# Substitutions in a nanobody against arogenate dehydratase 1

Target, the prephenate dehydratase domain of chloroplastic arogenate dehydratase/prephenate dehydratase 1 from Arabidopsis thaliana: RISFQGIPGAYSETAALKAFPNCETVPCEQFEAAFQAVELWLVDKAVLPIENSVGGSIHRNYDLLLRHRLHIVQEVHLPVNHCLLGVPGVKKEDIKCVLSHPQALDQCVNSLNNLGIQRISAKDTATAAQTVSSSGKIDVGAIASVRAANIYGLDILAENIQDDVNNVTRFLILAR

Starting nanobody: QVQLQESGGGLVQPGSSLRLSCAASGFTGIQVLEHWVRQAPGKGPEWVSSIIVSRGETNYATSVKGRFSISRDNPSKTLYLQMNSLRPEDSAVYYCAAKELKRPRGFLSLNDYRGQGTQVTVSS

A model of the two together, with the target as the first chain:
């Protein structure tokens, strides 16, 4: 078992599965909950994003590392693949606005401007995908991962729409 | 549902001692951390002390270290703050707070709770 912050379809979940393809992933609402789960013997490991090559260091997570007694046992580099997602059958031209995490939206500004798509902030990329799926709105899309598309039953209208082709997130795998 | 109830506050003279208590009930998950926060009039909240429930490990703000002692009676789930050598600057409303780890619908969530507070006034 590997804990991560987010819901199914988060990039952190993808990083955990990249490192341990057969693991069971355990979603957590907060990064601290993922740490506590390891310390309390509820899971074997946690995955923690610490740096994105475009967005820089995730400083809150460094504080968690210092305050908790967990060991870094592995590092995972995950190339970011931001996908434009829509409800099944929708065309890219039908999308008027997209939901995603502010950082993901900022990483896709040029692509979204070229398509004339407005940006709307959401809690995170996987939550944005979940929201679009449940709403059924044909003119609203999400920016999220391929895994999120598969989980929430969305069509992938475009892949790798991040403006910088060298967009990589560095994750740590933590254990007791 | 979770209830934290502080008691033991009062008006005392400088150099006095007080012991605050916090009775806790209604937890359905794992209690991870319990702590005291104080807030003086016109000031922001100040963390005072914490205890990690599973290990008994305690931590203190520098302003109270050596004078205050946090403890927990695990069977009764009662949190204590022993305050010795009280100073006028310790005057504040003292809040008991807790973190609980729950797993609603398969998701792990760390929830925060705070009581209503107890007034401590140190004046000559």
């Amino acid at each position: 078992r590997i804990s991560f912050q987010g819901i199914p379809g988060a990039y952190s979940e993808t990083a955990a599965l990249k490192a341990f393809p057969n693991c069971e992933t355990v979603p957590c609402e907060q990064f601290e909950a993922a740490f506590q789960a390891v310390e309390l013997w509820l899971v074997d490991k946690a995955v923690l994003p610490i740096e994105n090559s475009v967005g820089g260091s995730i400083h809150r997570n460094y504080d968690l590392l210092l305050r908790h007694r967990l060991h870094i046992v592995q590092e995972v580099h995950l190339p970011v693949n931001h996908c434009l997602l829509g409800v099944p059958g929708v065309k890219k031209e039908d999308i008027k606005c997209v939901l995603s995490h502010p950082q993901a939206l900022d990483q896709c500004v040029n692509s979204l401007n070229n398509l004339g798509i407005q940006r709307i902030s959401a809690k995170d990329t996987a939550t944005a995908a979940q929201t679009v799926s449940s709403s059924g709105k044909i003119d609203v899309g999400a920016i999220a991962s391929v895994r999120a598309a598969n989980i929430y039953g969305l069509d992938i209208l475009a892949e790798n729409i991040q403006d910088d082709v060298n967009n990589v997130t560095r994750f740590l795998i933590l254990a007791r | 549902q979770v209830q934290l109830q502080e008691s033991g506050g009062g008006l005392v003279q400088p150099g006095s001692s007080l012991r605050l208590s916090c009775a806790a009930s209604g937890f359905t998950g794992i209690q991870v951390l319990e702590h005291w926060v104080r807030q003086a009039p016109g000031k922001g909240p100040e963390w005072v002390s914490s205890i990690i429930v599973s290990r008994g490990e305690t931590n203190y703000a520098t302003s109270v270290k050596g004078r205050f002692s946090i403890s927990r009676d695990n069977p009764s789930k009662t949190l204590y703050l022993q305050m010795n050598s009280l100073r006028p600057e310790d005057s504040a409303v003292y809040y008991c707070a807790a973190k609980e780890l729950k797993r609603p619908r398969g998701f792990l969530s760390l929830n925060d709770y705070r009581g209503q507070g107890t007034q401590v006034t140190v004046s000559s």

The site centers on the target's V26–C28 strand, the helix running from E32 to L40, and nearby loops. The binder's CDR3 lies along the strand and against the helix, CDR1 meets the helix's far end, and CDR2 faces target R69. Numbering is sequential, without an antibody scheme.

All structures and binding effects here are computed, and none has been tested experimentally. Each candidate is built on the best design so far, the template, and compared with it.

## L108T

Q: Binder L108, in CDR3, rests on target V26 and C28 and forms backbone hydrogen bonds with P27 and E29. Is L108T a predicted gain, a loss or neutral?

A: A large loss. The model finds no reliable placement for the binder. Short, polar threonine probably cannot cover the greasy surface that leucine does.

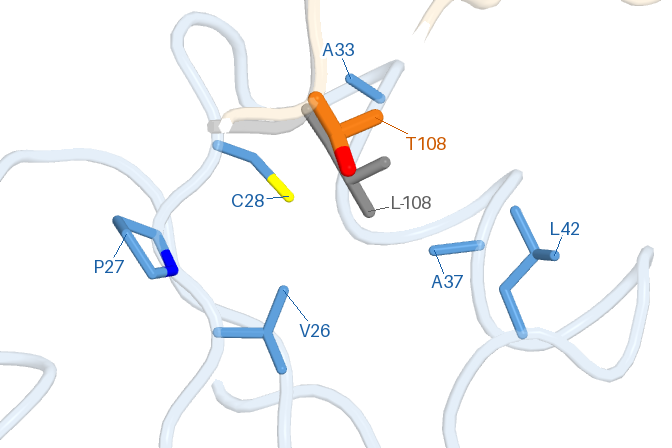
L108T near target V26, P27, C28 and A37, with the old side chain gray, the new one orange and target residues blue. These views use one predicted model apiece and draw its polar contacts as dashes; the text follows the consensus of the predictions, so the two can differ.

## S109W

Q: Binder S109 touches target E29 and hydrogen-bonds to it. How does S109W compare with the template?

A: It is predicted to underperform badly, and its position on the target becomes uncertain. The bulky indole may not fit beside the glutamate.

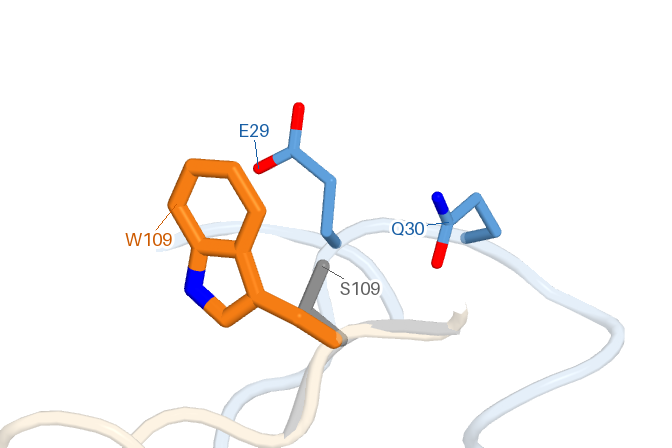
S109W beside target E29 and Q30.

## G106Q

Q: Binder G106, in CDR3, grazes target V26 and P27. With G106Q, is binding predicted to drop?

A: Yes, it is predicted to drop. No dependable arrangement emerges, and glycine's faint contacts do not explain why.

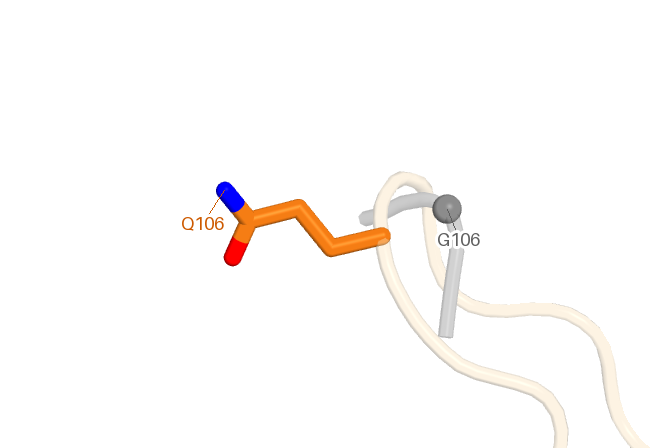
G106Q, with no target residue close enough to draw.

## S109R

Q: Consider again binder S109 and its hydrogen bond to target E29. Does S109R reduce predicted affinity?

A: No, it raises it slightly, and this candidate becomes the template. Arginine lies against E29 without the hydrogen bond, while binder L110 loses target A33. A positive charge near the glutamate may supply the small benefit.

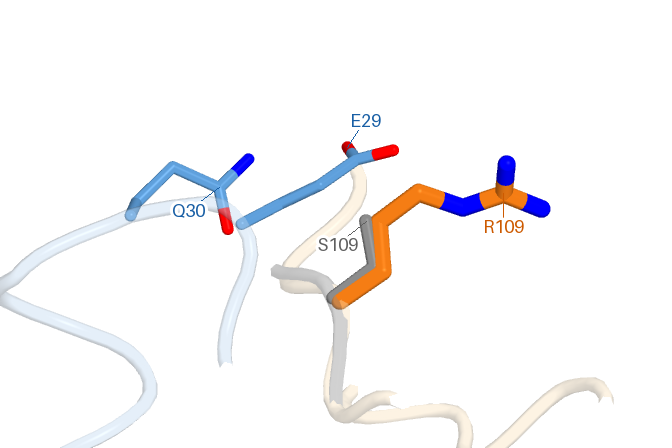
S109R beside target E29 and Q30.

## P104V

Q: Binder P104, in CDR3, has no lasting contact with the target. Is modeled binding weaker or stronger with P104V?

A: Stronger, and the substitution is kept. Valine makes no lasting contact either, so any explanation is indirect: removing proline's backbone constraint might let the loop settle better.

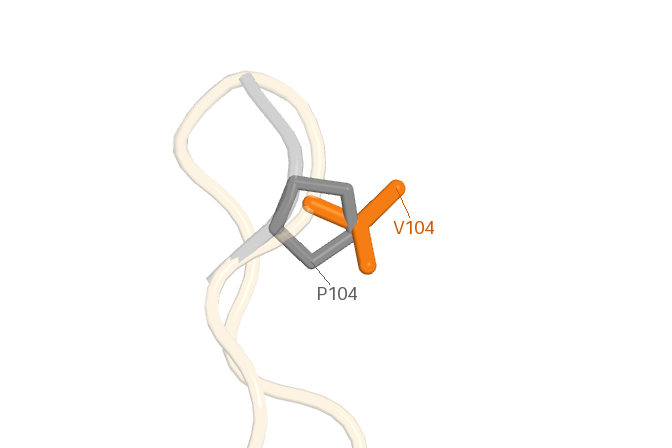
P104V, with no target residue within drawing range.

## R55W

Q: Binder R55, in CDR2, sits near another positive residue, target R69. Is R55W a predicted gain, a loss or neutral?

A: A loss. Tryptophan only brushes target E39. Binder L110 gains target Q36, but binder I30 and V32 lose target L40 and Q36, respectively. The large ring may nudge CDR1 off the helix while offering little in return.

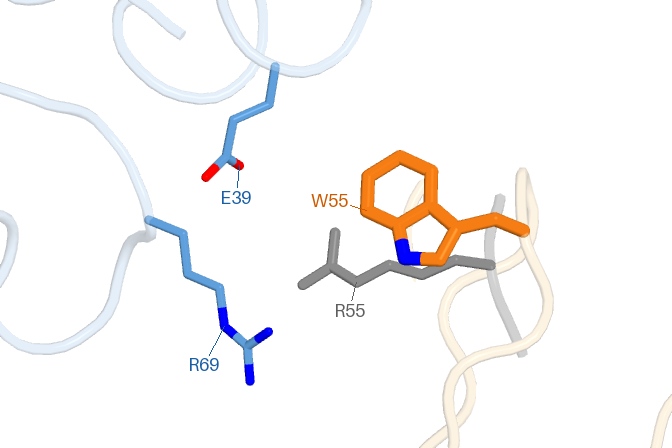
R55W with target E39 and R69.

## L108K

Q: Binder L108 still covers target V26 and C28. How does L108K fare against the template?

A: It is predicted to fall far short, with no trustworthy pose. Burying a charge on this nonpolar patch is probably costly.

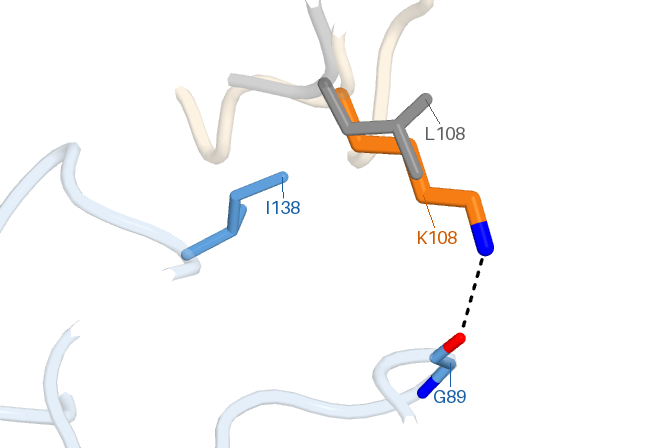
L108K with target G89 and I138, the old binder overlaid on the new pose.

## F107M

Q: Binder F107, in CDR3, leans on target I7 and P27. If we introduce F107M, is binding predicted to drop?

A: No, it is predicted to rise, and M107 joins the template. Methionine keeps both contacts and adds target C28 and E29. A flexible chain seems to follow this surface better than a rigid ring.

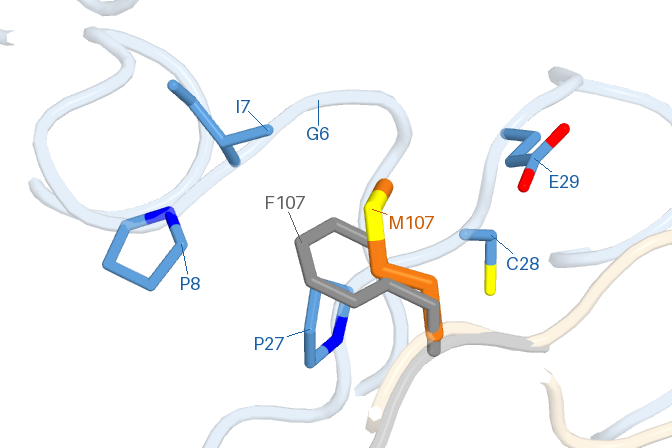
F107M among target G6, I7, P8, P27, C28 and E29.

## Q31G/R55N

Q: Binder Q31, in CDR1, has no regular target partner, and binder R55 lies near target R69. Does Q31G/R55N reduce predicted affinity?

A: No, it raises it, and both are carried forward. G31 skims target L40 and L42, and N55 skims W41. Elsewhere, binder I52 gains target L40, binder L101 gains target A37, and binder E57 trades its salt bridge with target R69 for a hydrogen bond to W41. Binder I30 and V32 lose their packing against target L40 and Q36. The binder appears to reseat itself, though this candidate alone cannot tell us which substitution is responsible.

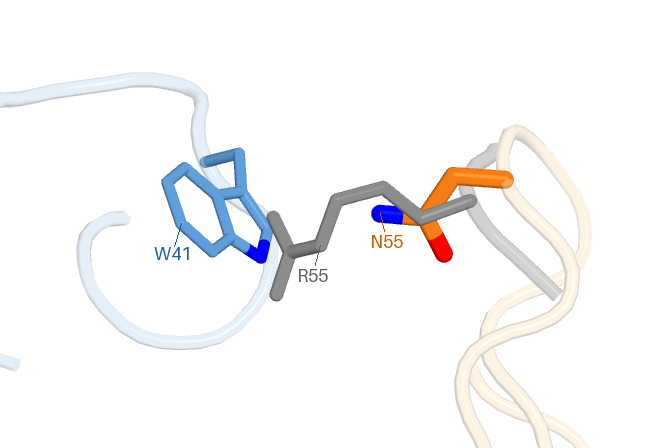
R55N beside target W41, the old binder overlaid on the new pose.

## G106R/R109K

Q: Binder G106 just reaches target P27, and binder R109 now forms a salt bridge with target E29. Is modeled binding weaker or stronger with G106R/R109K?

A: Neither, so the template stays. R106 remains at the fringe of P27, K109 touches E29 without the bridge, and binder M107 loses a contact it has acquired with target G6. The bridge seems dispensable, unless the two substitutions offset each other.

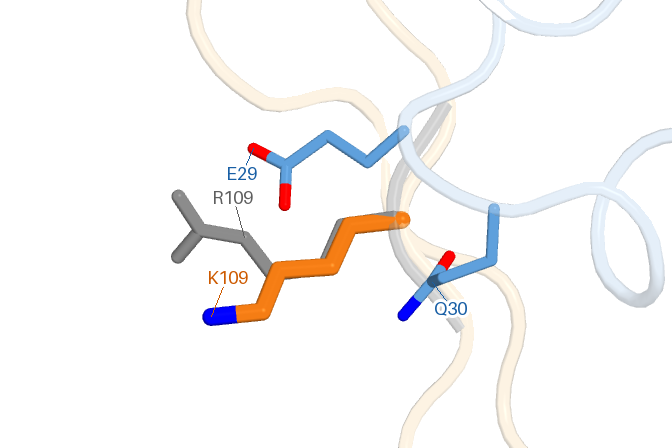
R109K beside target E29 and Q30.

## N55R

Q: Binder N55 lightly touches target W41. Is restoring arginine with N55R a predicted gain, a loss or neutral?

A: Neutral, and N55 stays. Arginine packs against W41 to no clear benefit. Since this candidate keeps G31, the paired gain probably comes mainly from Q31G, perhaps through glycine's small size or backbone freedom.

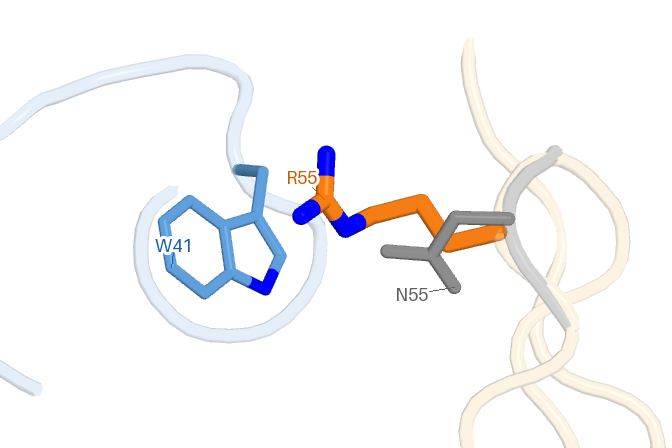
N55R beside target W41.

## L108Y/R109H

Q: Binder L108 covers target V26 and C28, while binder R109 pairs with target E29. How does L108Y/R109H compare with the template?

A: It is predicted to match it roughly, and is not kept. Tyrosine preserves leucine's packing and backbone bonds, reaches target A37 and hydrogen-bonds to target R1. H109 touches E29 without a salt bridge, and binder L101 and M107 lose target L40 and G6, respectively. Gains and losses may cancel, but position 108 appears to have room for a ring.

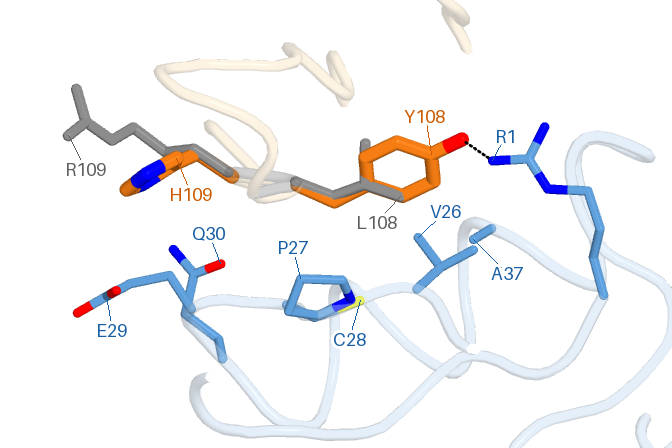
L108Y/R109H with target R1, V26, C28, E29 and A37.

## I52M

Q: Binder I52, in CDR2, rests on target L40. With I52M, is binding predicted to drop?

A: Yes, a drop is predicted. Methionine reaches both L40 and W41, but binder E57 loses its hydrogen bond to W41, and binder M107 loses target G6. The longer chain may displace a useful polar interaction.

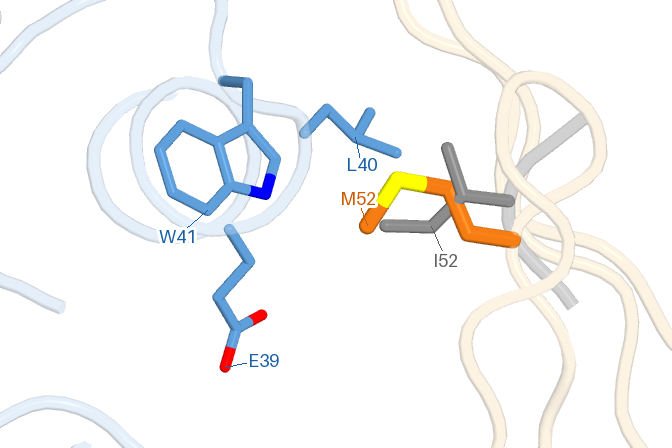
I52M near target E39, L40 and W41.

## V32Y

Q: Binder V32, in CDR1, now only grazes target L40. Does V32Y reduce predicted affinity?

A: No, it leaves it about as is, and the template stands. Tyrosine's contact with L40 is just as faint, suggesting that its extra bulk lies outside the interface.

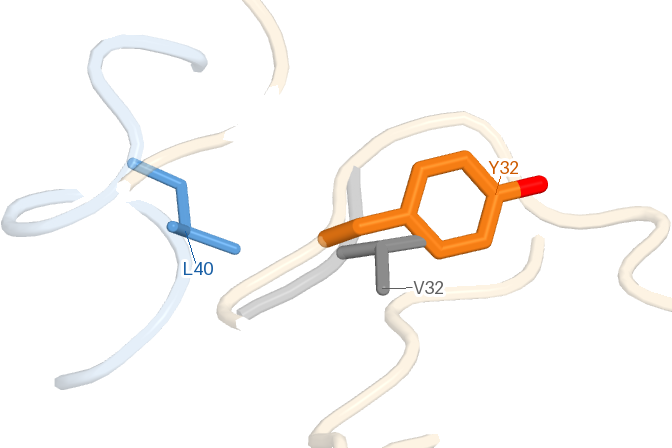
V32Y near target L40.

## G106I

Q: Binder G106 sits at the edge of target P27. Is modeled binding weaker or stronger with G106I?

A: Neither, so glycine stays. Isoleucine meets target P8 without evident benefit. Side chains can apparently fit here, which leaves the loss with glutamine, on an earlier template, unexplained.

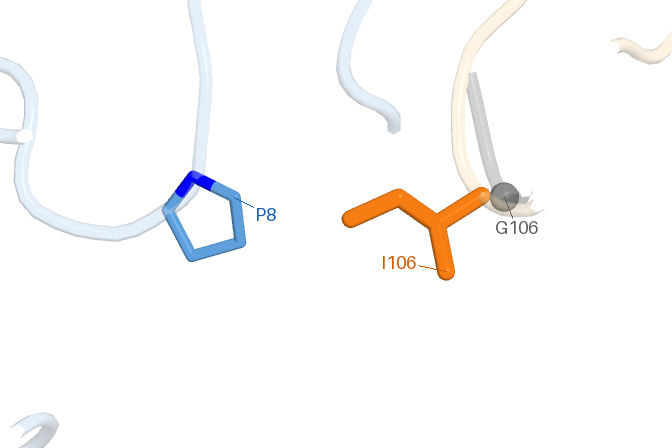
G106I beside target P8.

## What the target wants

The best design carries Q31G/R55N/P104V/F107M/S109R. It is predicted to bind far better than the start, and its interface is modeled with confidence.

Its sequence: QVQLQESGGGLVQPGSSLRLSCAASGFTGIGVLEHWVRQAPGKGPEWVSSIIVSNGETNYATSVKGRFSISRDNPSKTLYLQMNSLRPEDSAVYYCAAKELKRVRGMLRLNDYRGQGTQVTVSS

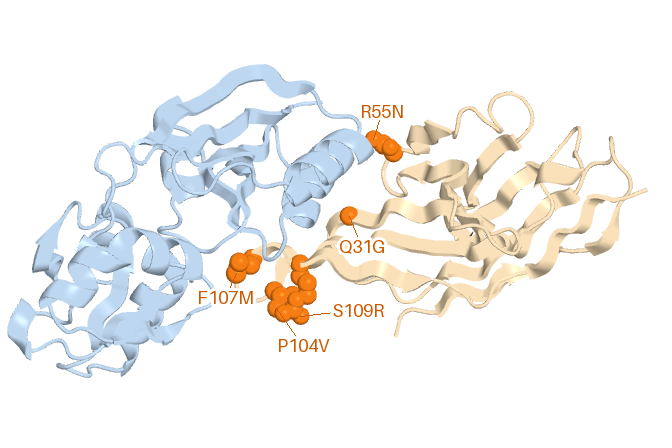
The final complex, with the target pale blue, the binder pale orange and side chains that differ from the start as orange spheres.

The predictions favor a CDR3 whose backbone hydrogen-bonds to target P27, E29 and Q30 through binder residues 108 and 110. Position 108 wants a sizable, largely nonpolar side chain over target V26 and C28, and flexible methionine beats phenylalanine at 107. Arginine at 109, facing target E29, has a slight edge over serine.

Along the target's helix and the following loop, the models favor aliphatic packing from binder I30, I52, L101 and L110. Polar contacts complete the interface: binder E57 with target W41, and binder K99 with target E32. Of these six binder positions, only 52 is varied here. Binder G31 and V104 seem to help indirectly, perhaps by shaping their loops.

The predictions argue against threonine or lysine at binder position 108, tryptophan at 109 or 55, glutamine at 106 and methionine at 52. An added contact is not enough by itself, so weigh it against what the rest of the interface gives up.